Engineer: The target is the N-terminal domain of a Phenylobacterium protein annotated as copper resistance protein NlpE: MKPLLAALTAVALTAACAPAAPPETAEAPAAAASADPAAPQVGTYEGVLPCADCPGIRTRLTLEGPPGHRYRLERTYLERSPEPFVEEGVYYILRGSAADPDATVFELGADSGEYFQRTGPDELVKLDREMAPIASSANLSLRRVR

The starting antibody Fv, with heavy chain (HC) and light chain (LC) each numbered sequentially, is: VH: EVQLVESGGGLVQPGGSLRLSCAASGFTLRSYWMHWVRQAPGKGLEWVGWINVAAGTTDYADSVKGRFTISADTSKNTAYLQMNSLRAEDTAVYYCARGPSWLRYWGQGTLVTVSS VL: DIQMTQSPSSLSASVGDRVTITCRASQDIDIWLAWYQQKPGKAPKLLIYSTDPLESGVPSRFSGSGSGTDFTLTISSLQPEDFATYYCQQSYSQPYTFGQGTKVEIK

Structure prediction before any mutation:
Amino acid sequence: MKPLLAALTAVALTAACAPAAPPETAEAPAAAASADPAAPQVGTYEGVLPCADCPGIRTRLTLEGPPGHRYRLERTYLERSPEPFVEEGVYYILRGSAADPDATVFELGADSGEYFQRTGPDELVKLDREMAPIASSANLSLRRVR
Amino acid sequence: EVQLVESGGGLVQPGGSLRLSCAASGFTLRSYWMHWVRQAPGKGLEWVGWINVAAGTTDYADSVKGRFTISADTSKNTAYLQMNSLRAEDTAVYYCARGPSWLRYWGQGTLVTVSS
Amino acid sequence: DIQMTQSPSSLSASVGDRVTITCRASQDIDIWLAWYQQKPGKAPKLLIYSTDPLESGVPSRFSGSGSGTDFTLTISSLQPEDFATYYCQQSYSQPYTFGQGTKVEIK
């Protein structure tokens, strides 16, 4: 890693940029610090997921809390179209995945085949259509940004 | 369309054996948990056990542990409940259902009667 | 094993009534509680899972709440098709035990 890039990140990462309307001043992740214990999944998660015919799929998943449990999934296929494909609906909270009976899994639409496993307070990992781990060295994670 | 169809129920003597089948269609068993749930006449639901088909791991309720065995044949897309050393209290309608944890799909049930 | 105790065992109600059924777990099961409806001669039907989300196609008059050890199924305005037996089930840990059931009958 080059130290010159660290100097450029100082402009982007300076505390002055974050506090214009900051959720917190303690540098705790705002989403993790403000997460509702009764609905710990609530938030917005982002990552770039694998794409068979493009450099990646920038994926933004927003999970809303009860009573509705609604989701919004935005996918941007990099180097194909700047407009995201948007999917909305009700998500379902499942117990168990193919590999782990104690997993927490989010199903985006009933019987949709769209599954994400919660692997930490700020991390979701994509599963395949049968709720099994995807065998890949590529990034399969979405990380909380709110 | 997801469907589950149980078969193999019937009348059997105490101490006898019976094998139930649960034929699945509309999905592949390999990555799902298949559950067996029973209901004695006029009584509530009792969870019997499950199989994680991909891993081949099972678990059972204490009331049947050691006597019942759950298995699956992925080539036939079918789960099985082998019931041995049957007792009168095993008399019930037996349902198969698809997990992993929430039983969204159920079969119609098959009746097992254990009587002298 | 986790014991699931439903209350009441049965109740009589009229169309339009608000019905509340409770389910108590013998230990903390977090949110891992489902509700099923069963009519005579039929397989159970999933209504609610993970405490409060409705299964697809379930009417909005059904609602679930609770956490930990105490859970509630509510029918806000009972309809003729809602006369049935209701079961809770925990999926926190094996064995995945059911409550004993609550029969909802026509008054």

Where does it sit?

Analyst: Along the target's strand from Tyr92 to Arg95, reaching the following loop and the acidic Glu107, Asp111 and Glu130. All structures and outcomes here come from a prediction model rather than measurement, so real binding may differ.

Engineer: What does HC P100W + LC L54M + LC Y92R do?

Analyst: It is a far poorer predicted binder, with no reliable placement on the target. Originally, HC Pro100 rests against target Met131, LC Leu54 grazes target Tyr92, and the LC Tyr92 backbone hydrogen-bonds to target Arg95. Crowding by tryptophan or repulsion between arginines could be responsible.

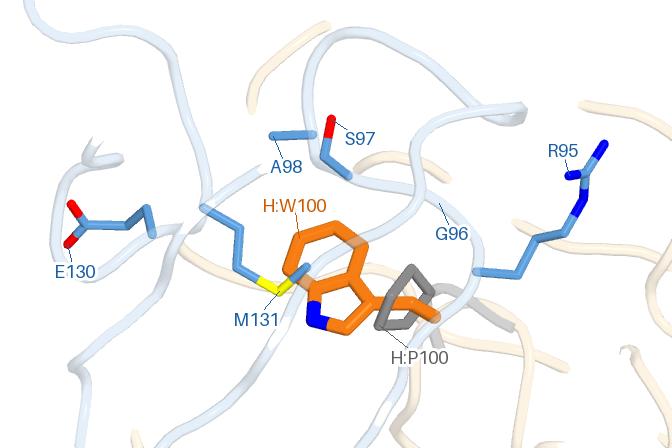
HC P100W near target Arg95, Ser97 and Met131, with the old side chain gray, the new one orange and target residues blue. Throughout, dashed lines are the polar contacts of just the one model drawn; some don't hold up in repeat predictions, and the text doesn't count them.

Engineer: And LC W32Q alone?

Analyst: A large predicted loss. LC Trp32, in CDR-L1, lies against target Ile93, Leu94, Arg95 and Thr104. With glutamine the model cannot settle on a complex, which suggests this patch needs a broad nonpolar face.

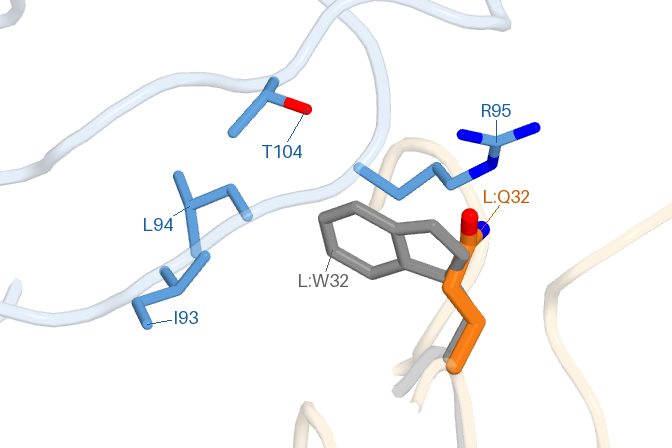
LC W32Q, overlaid on the earlier pose, by target Ile93, Leu94, Arg95 and Thr104.

Engineer: How about HC T28K + HC R104P + LC Y96Q?

Analyst: That comes out far behind in the prediction, without a dependable pose. HC Thr28 and LC Tyr96 have no stable target contacts, but HC Arg104 forms salt bridges with target Glu107 and Asp111. Proline removes that charge and may distort CDR-H3.

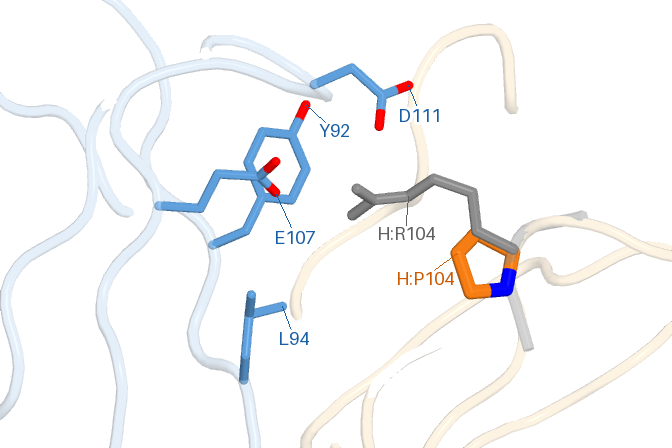
HC R104P, overlaid on the earlier pose, near target Glu107 and Asp111.

Engineer: What if the only mutation is HC R104S?

Analyst: It is much less likely to bind, by the model, and again has no convincing pose. Replacing this arginine is enough even without proline, probably because short, neutral serine cannot pair with the two carboxylates.

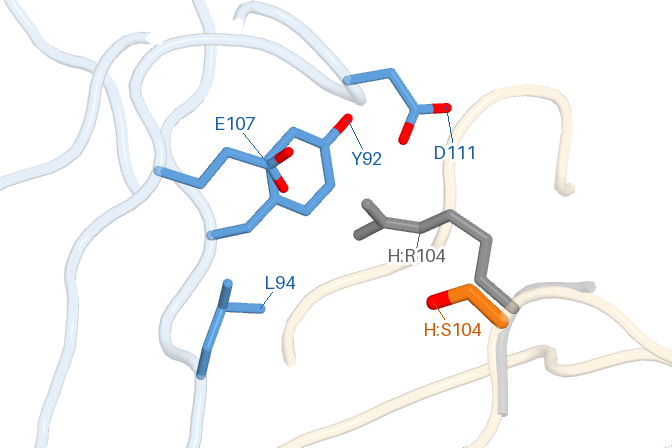
HC R104S, overlaid on the earlier pose, near target Glu107 and Asp111.

Engineer: What about LC P53R + LC S56G, in CDR-L2?

Analyst: The pair is predicted to be strongly deleterious. LC Pro53 leans on target His69 and LC Ser56 brushes target Tyr92, while the variant's placement is uncertain. Both mutations allow more backbone freedom, so the loop may lose its shape.

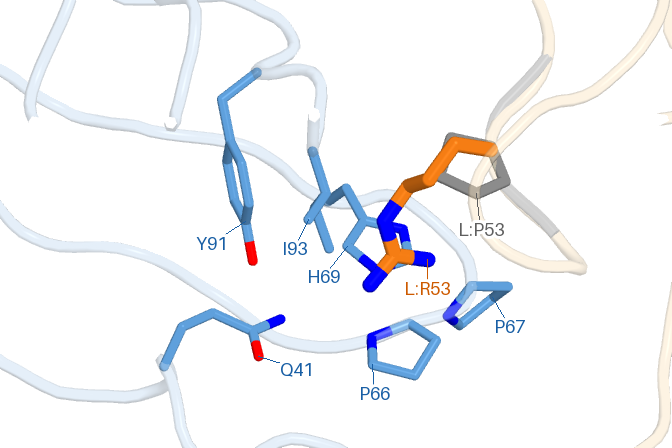
LC P53R, overlaid on the earlier pose, near target Pro66, His69 and Ile93.

Engineer: And LC S50N + LC Y92F?

Analyst: A much poorer predicted binder. LC Asn50 keeps serine's hydrogen bond to the target Ile93 backbone but loses its packing there, while LC Phe92 keeps the backbone bond to target Arg95. Farther away, HC Asn52 and HC Ser101 lose their bonds to the backbones of target Ala98 and Arg95.

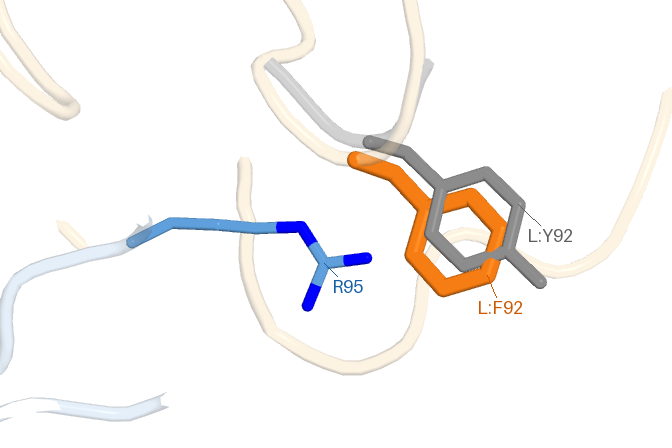
LC Y92F beside target Arg95.

Engineer: What happens with HC W102L, in CDR-H3?

Analyst: It is a predicted gain and becomes the working design. Leucine gives up tryptophan's hydrogen bond to the target Ile93 backbone but still sits against target Leu94. LC Ile31 now meets target Ile93, LC Tyr49 moves its packing from target Tyr92 to Leu94, and LC Asp52 bonds to target His69. The smaller side chain may let the LC settle better.

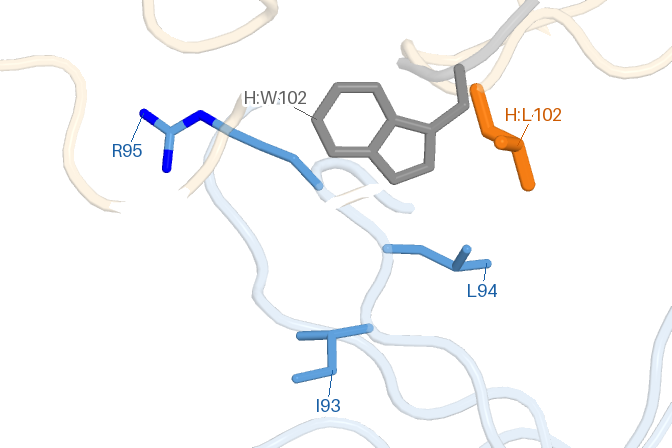
HC W102L by target Ile93, Leu94 and Arg95.

Engineer: From there, HC S31E + LC S50D?

Analyst: A large predicted loss, leaving no trustworthy pose. HC Ser31 hydrogen-bonds to target Glu130, and LC Ser50 to the target Ile93 backbone. Glutamate would plausibly repel Glu130, and aspartate puts a charge beside a hydrophobic residue.

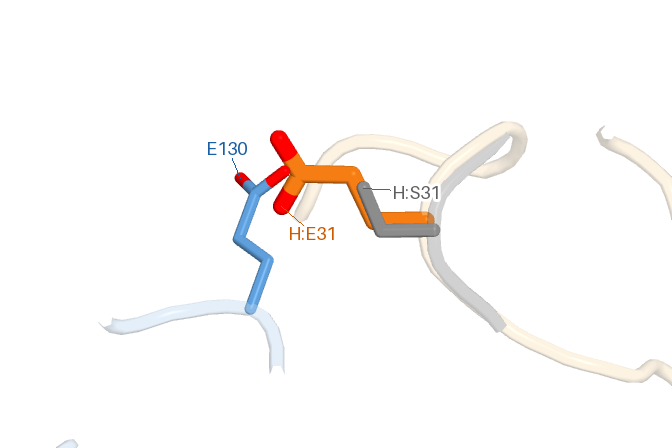
HC S31E, overlaid on the earlier pose, beside target Glu130.

Engineer: How does LC I31V + LC S50D fare?

Analyst: It comes out far behind in the prediction. The shorter LC Val31 loses touch with target Ile93. LC Asp50 retains serine's contacts and adds one with target His69, but the bond from LC Asp52 to that histidine disappears. The two nearby aspartates may interfere with each other.

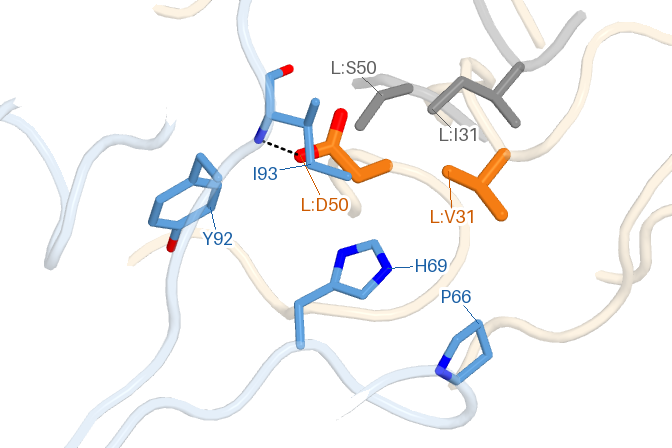
LC S50D and LC I31V near target His69, Tyr92 and Ile93.

Engineer: What about LC D52Y + LC S91A?

Analyst: This is a better predicted binder, and both mutations join the working design. LC Tyr52 trades the hydrogen bond to target His69 for packing against target Pro66, a good partner for an aromatic ring. LC Ala91 keeps the bond to target Arg95, which uses the binder's backbone. Either mutation could contribute.

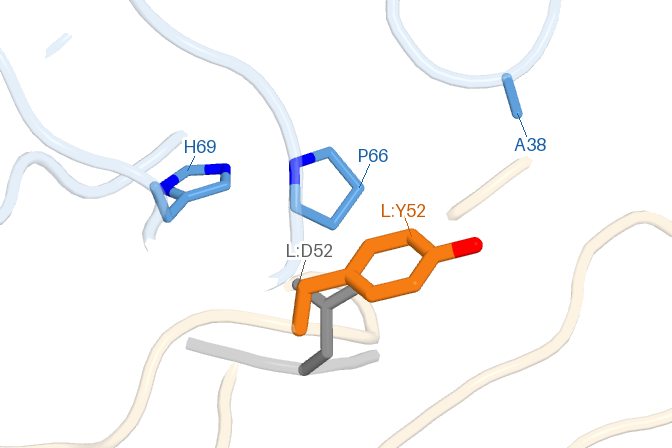
LC D52Y near target Ala38, Pro66 and His69.

Engineer: And HC R98K + LC S50D?

Analyst: Much less likely to bind, by the model. HC Arg98 has a salt bridge to target Asp111, which lysine hardly reaches despite its matching charge. LC Asp50 holds on to target Ile93, but the pose moves, and LC Ile31 and LC Tyr49 lose their packing on target Ile93 and Leu94, respectively.

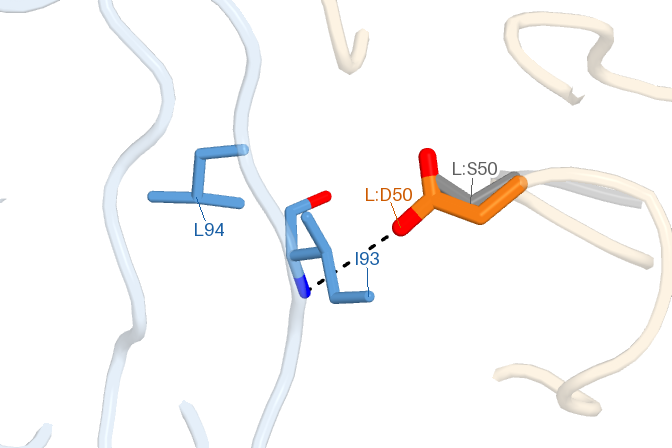
LC S50D by target Ile93 and Leu94, with the old binder overlaid on the new pose.

Engineer: What does HC S31E + LC S50D do on this newer working design?

Analyst: It is again predicted to be strongly deleterious, with no settled pose. The newer LC mutations do not make up for replacing the small, neutral partners of target Glu130 and Ile93 with acids.

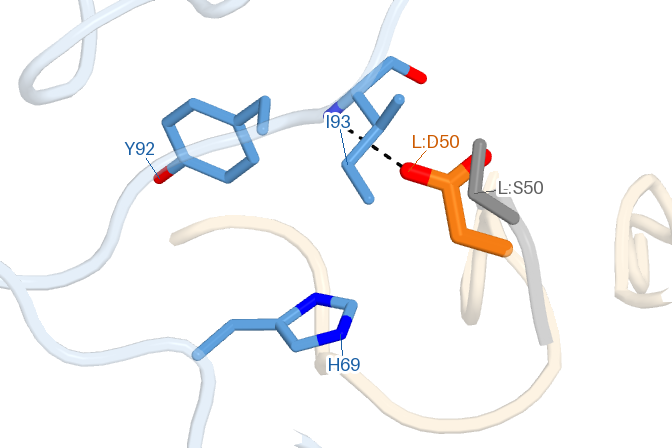
LC S50D near target His69, Tyr92 and Ile93.

Engineer: And combined, as HC S31E + HC R98K + LC S50D?

Analyst: Another large predicted loss, and the model finds no secure placement. The partners of target Glu130, Asp111 and Ile93 all change at once. Every variant with LC Asp50 falls far behind, which makes it a suspect, although it never appears alone.

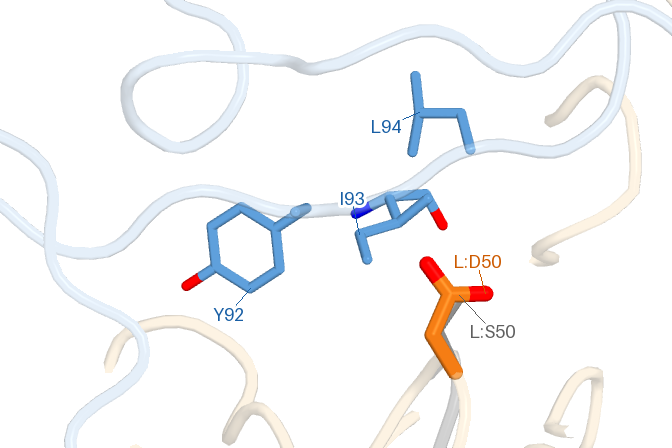
LC S50D, overlaid on the earlier pose, by target Tyr92, Ile93 and Leu94.

Engineer: How about LC P53A + LC A91S?

Analyst: A poorer predicted binder. LC Ala53 keeps proline's contact with target Tyr92 but not with His69, while the restored LC Ser91 still bonds to target Arg95. The Fv shifts, gaining contacts with target Ser97 and Ala98, but HC Arg98 and HC Tyr105 lose their bonds to target Asp111. That seems a bad trade.

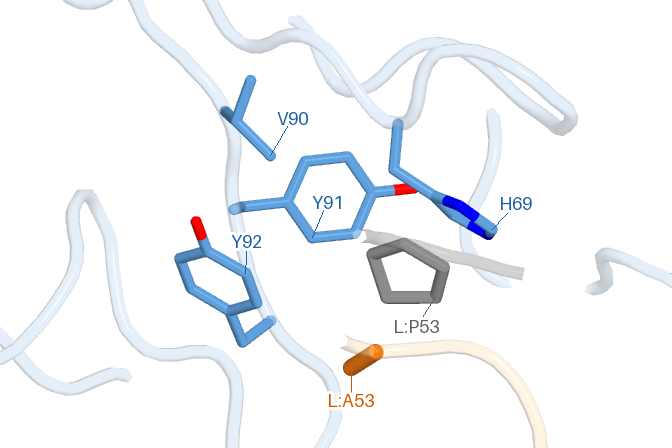
LC P53A near target His69, Val90, Tyr91 and Tyr92.

Engineer: What about HC Y32N + HC L102I + HC R104V?

Analyst: It comes out far behind in the prediction. HC Asn32 loses tyrosine's faint contact with target Met131, and HC Ile102 leaves target Leu94 and only skims Arg95. HC Val104 gives up both salt bridges, and in the altered pose HC Arg98 and HC Tyr105 also let go of target Asp111. The earlier serine variant suggests that losing the arginine could be enough.

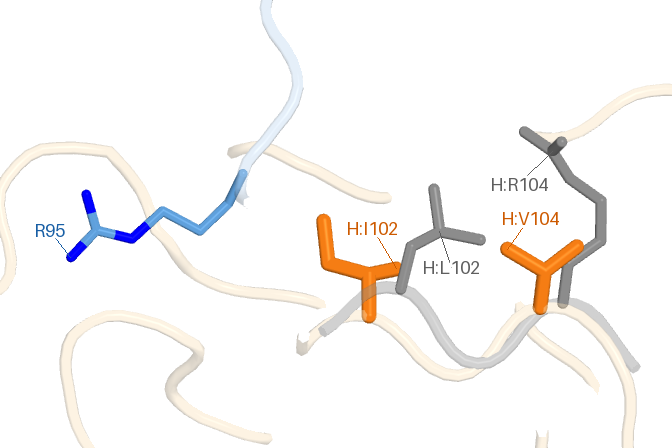
HC R104V and HC L102I with target Arg95, the old binder overlaid on the new pose.

Engineer: And LC Y92F by itself?

Analyst: It is predicted to be about neutral and is not kept. Phenylalanine preserves the backbone bond to target Arg95 and adds packing against it, so the hydroxyl looks dispensable. That points toward LC S50N in the earlier paired loss, though the background differs.

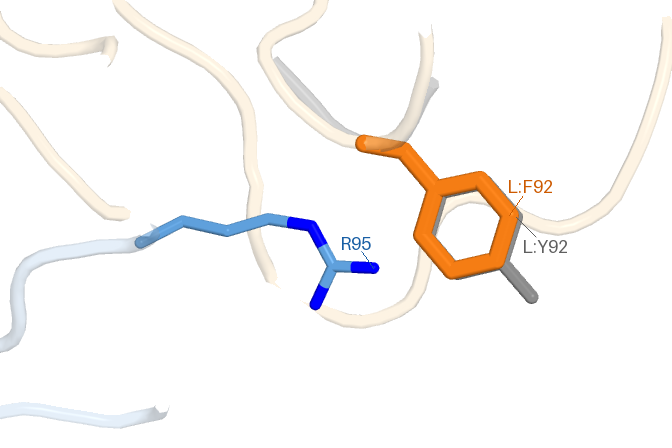
LC Y92F next to target Arg95.

Engineer: What about LC I31V + LC W32F + LC Y92F?

Analyst: This is more likely to bind, by the model, and becomes the working design. LC Val31 now only grazes target Ile93. LC Phe32 drops target Thr104 but still covers Ile93, Leu94 and Arg95, and LC Phe92 lies against Arg95. Phenylalanine preserves the aromatic face that glutamine lacks, but the contacts do not clearly explain the gain.

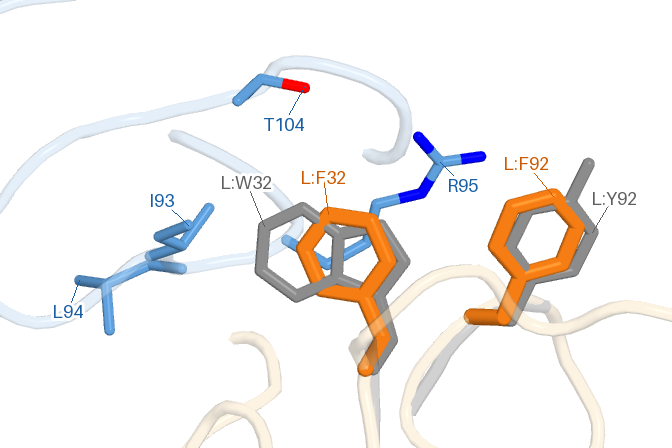
LC W32F and LC Y92F by target Ile93, Leu94, Arg95 and Thr104, the old binder overlaid on the new pose.

Engineer: Which design is best overall?

Analyst: That one, carrying HC W102L + LC I31V + LC W32F + LC D52Y + LC S91A + LC Y92F. It is a far better predicted binder than the start, with a confidently modelled interface: VH: EVQLVESGGGLVQPGGSLRLSCAASGFTLRSYWMHWVRQAPGKGLEWVGWINVAAGTTDYADSVKGRFTISADTSKNTAYLQMNSLRAEDTAVYYCARGPSLLRYWGQGTLVTVSS VL: DIQMTQSPSSLSASVGDRVTITCRASQDIDVFLAWYQQKPGKAPKLLIYSTYPLESGVPSRFSGSGSGTDFTLTISSLQPEDFATYYCQQAFSQPYTFGQGTKVEIK

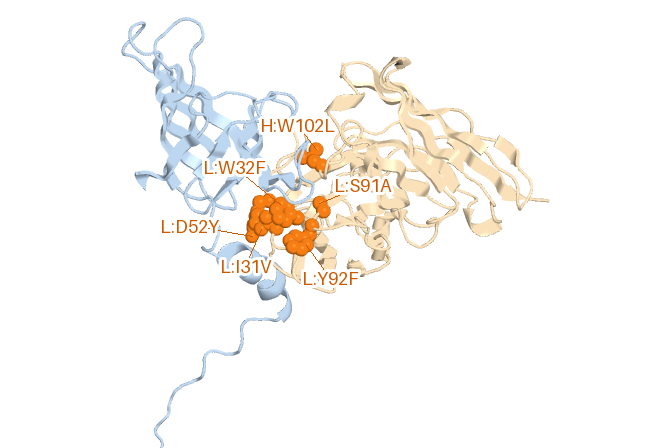
The final complex, with the target pale blue, the binder pale orange and the side chains that differ from the start as orange spheres.

Engineer: So what does this target want from a binder?

Analyst: The predictions favor nonpolar cover for target Ile93, Leu94 and Arg95, from an aromatic at LC position 32, LC Tyr49 and leucine at HC position 102. Hydrogen bonds secure that strand: LC Ser50 to the Ile93 backbone, HC Ser101 to the Arg95 backbone, and the backbone of LC position 92, as tyrosine or phenylalanine, to Arg95.

On the acidic side, they favor HC Arg104 facing target Glu107, HC Arg98 and HC Tyr105 at target Asp111, and neutral HC Ser31 at target Glu130. At the edge, the best design sets LC Tyr52 against target Pro66 and Pro67, and LC Pro53 against target His69 and Tyr92.

The clearest things to avoid are removing HC Arg104 and putting polar glutamine at LC position 32. Acids at HC position 31 or LC position 50, lysine at HC position 98, and replacing HC Pro100 or LC Pro53 also look unfavorable, though that evidence comes only from combined mutations.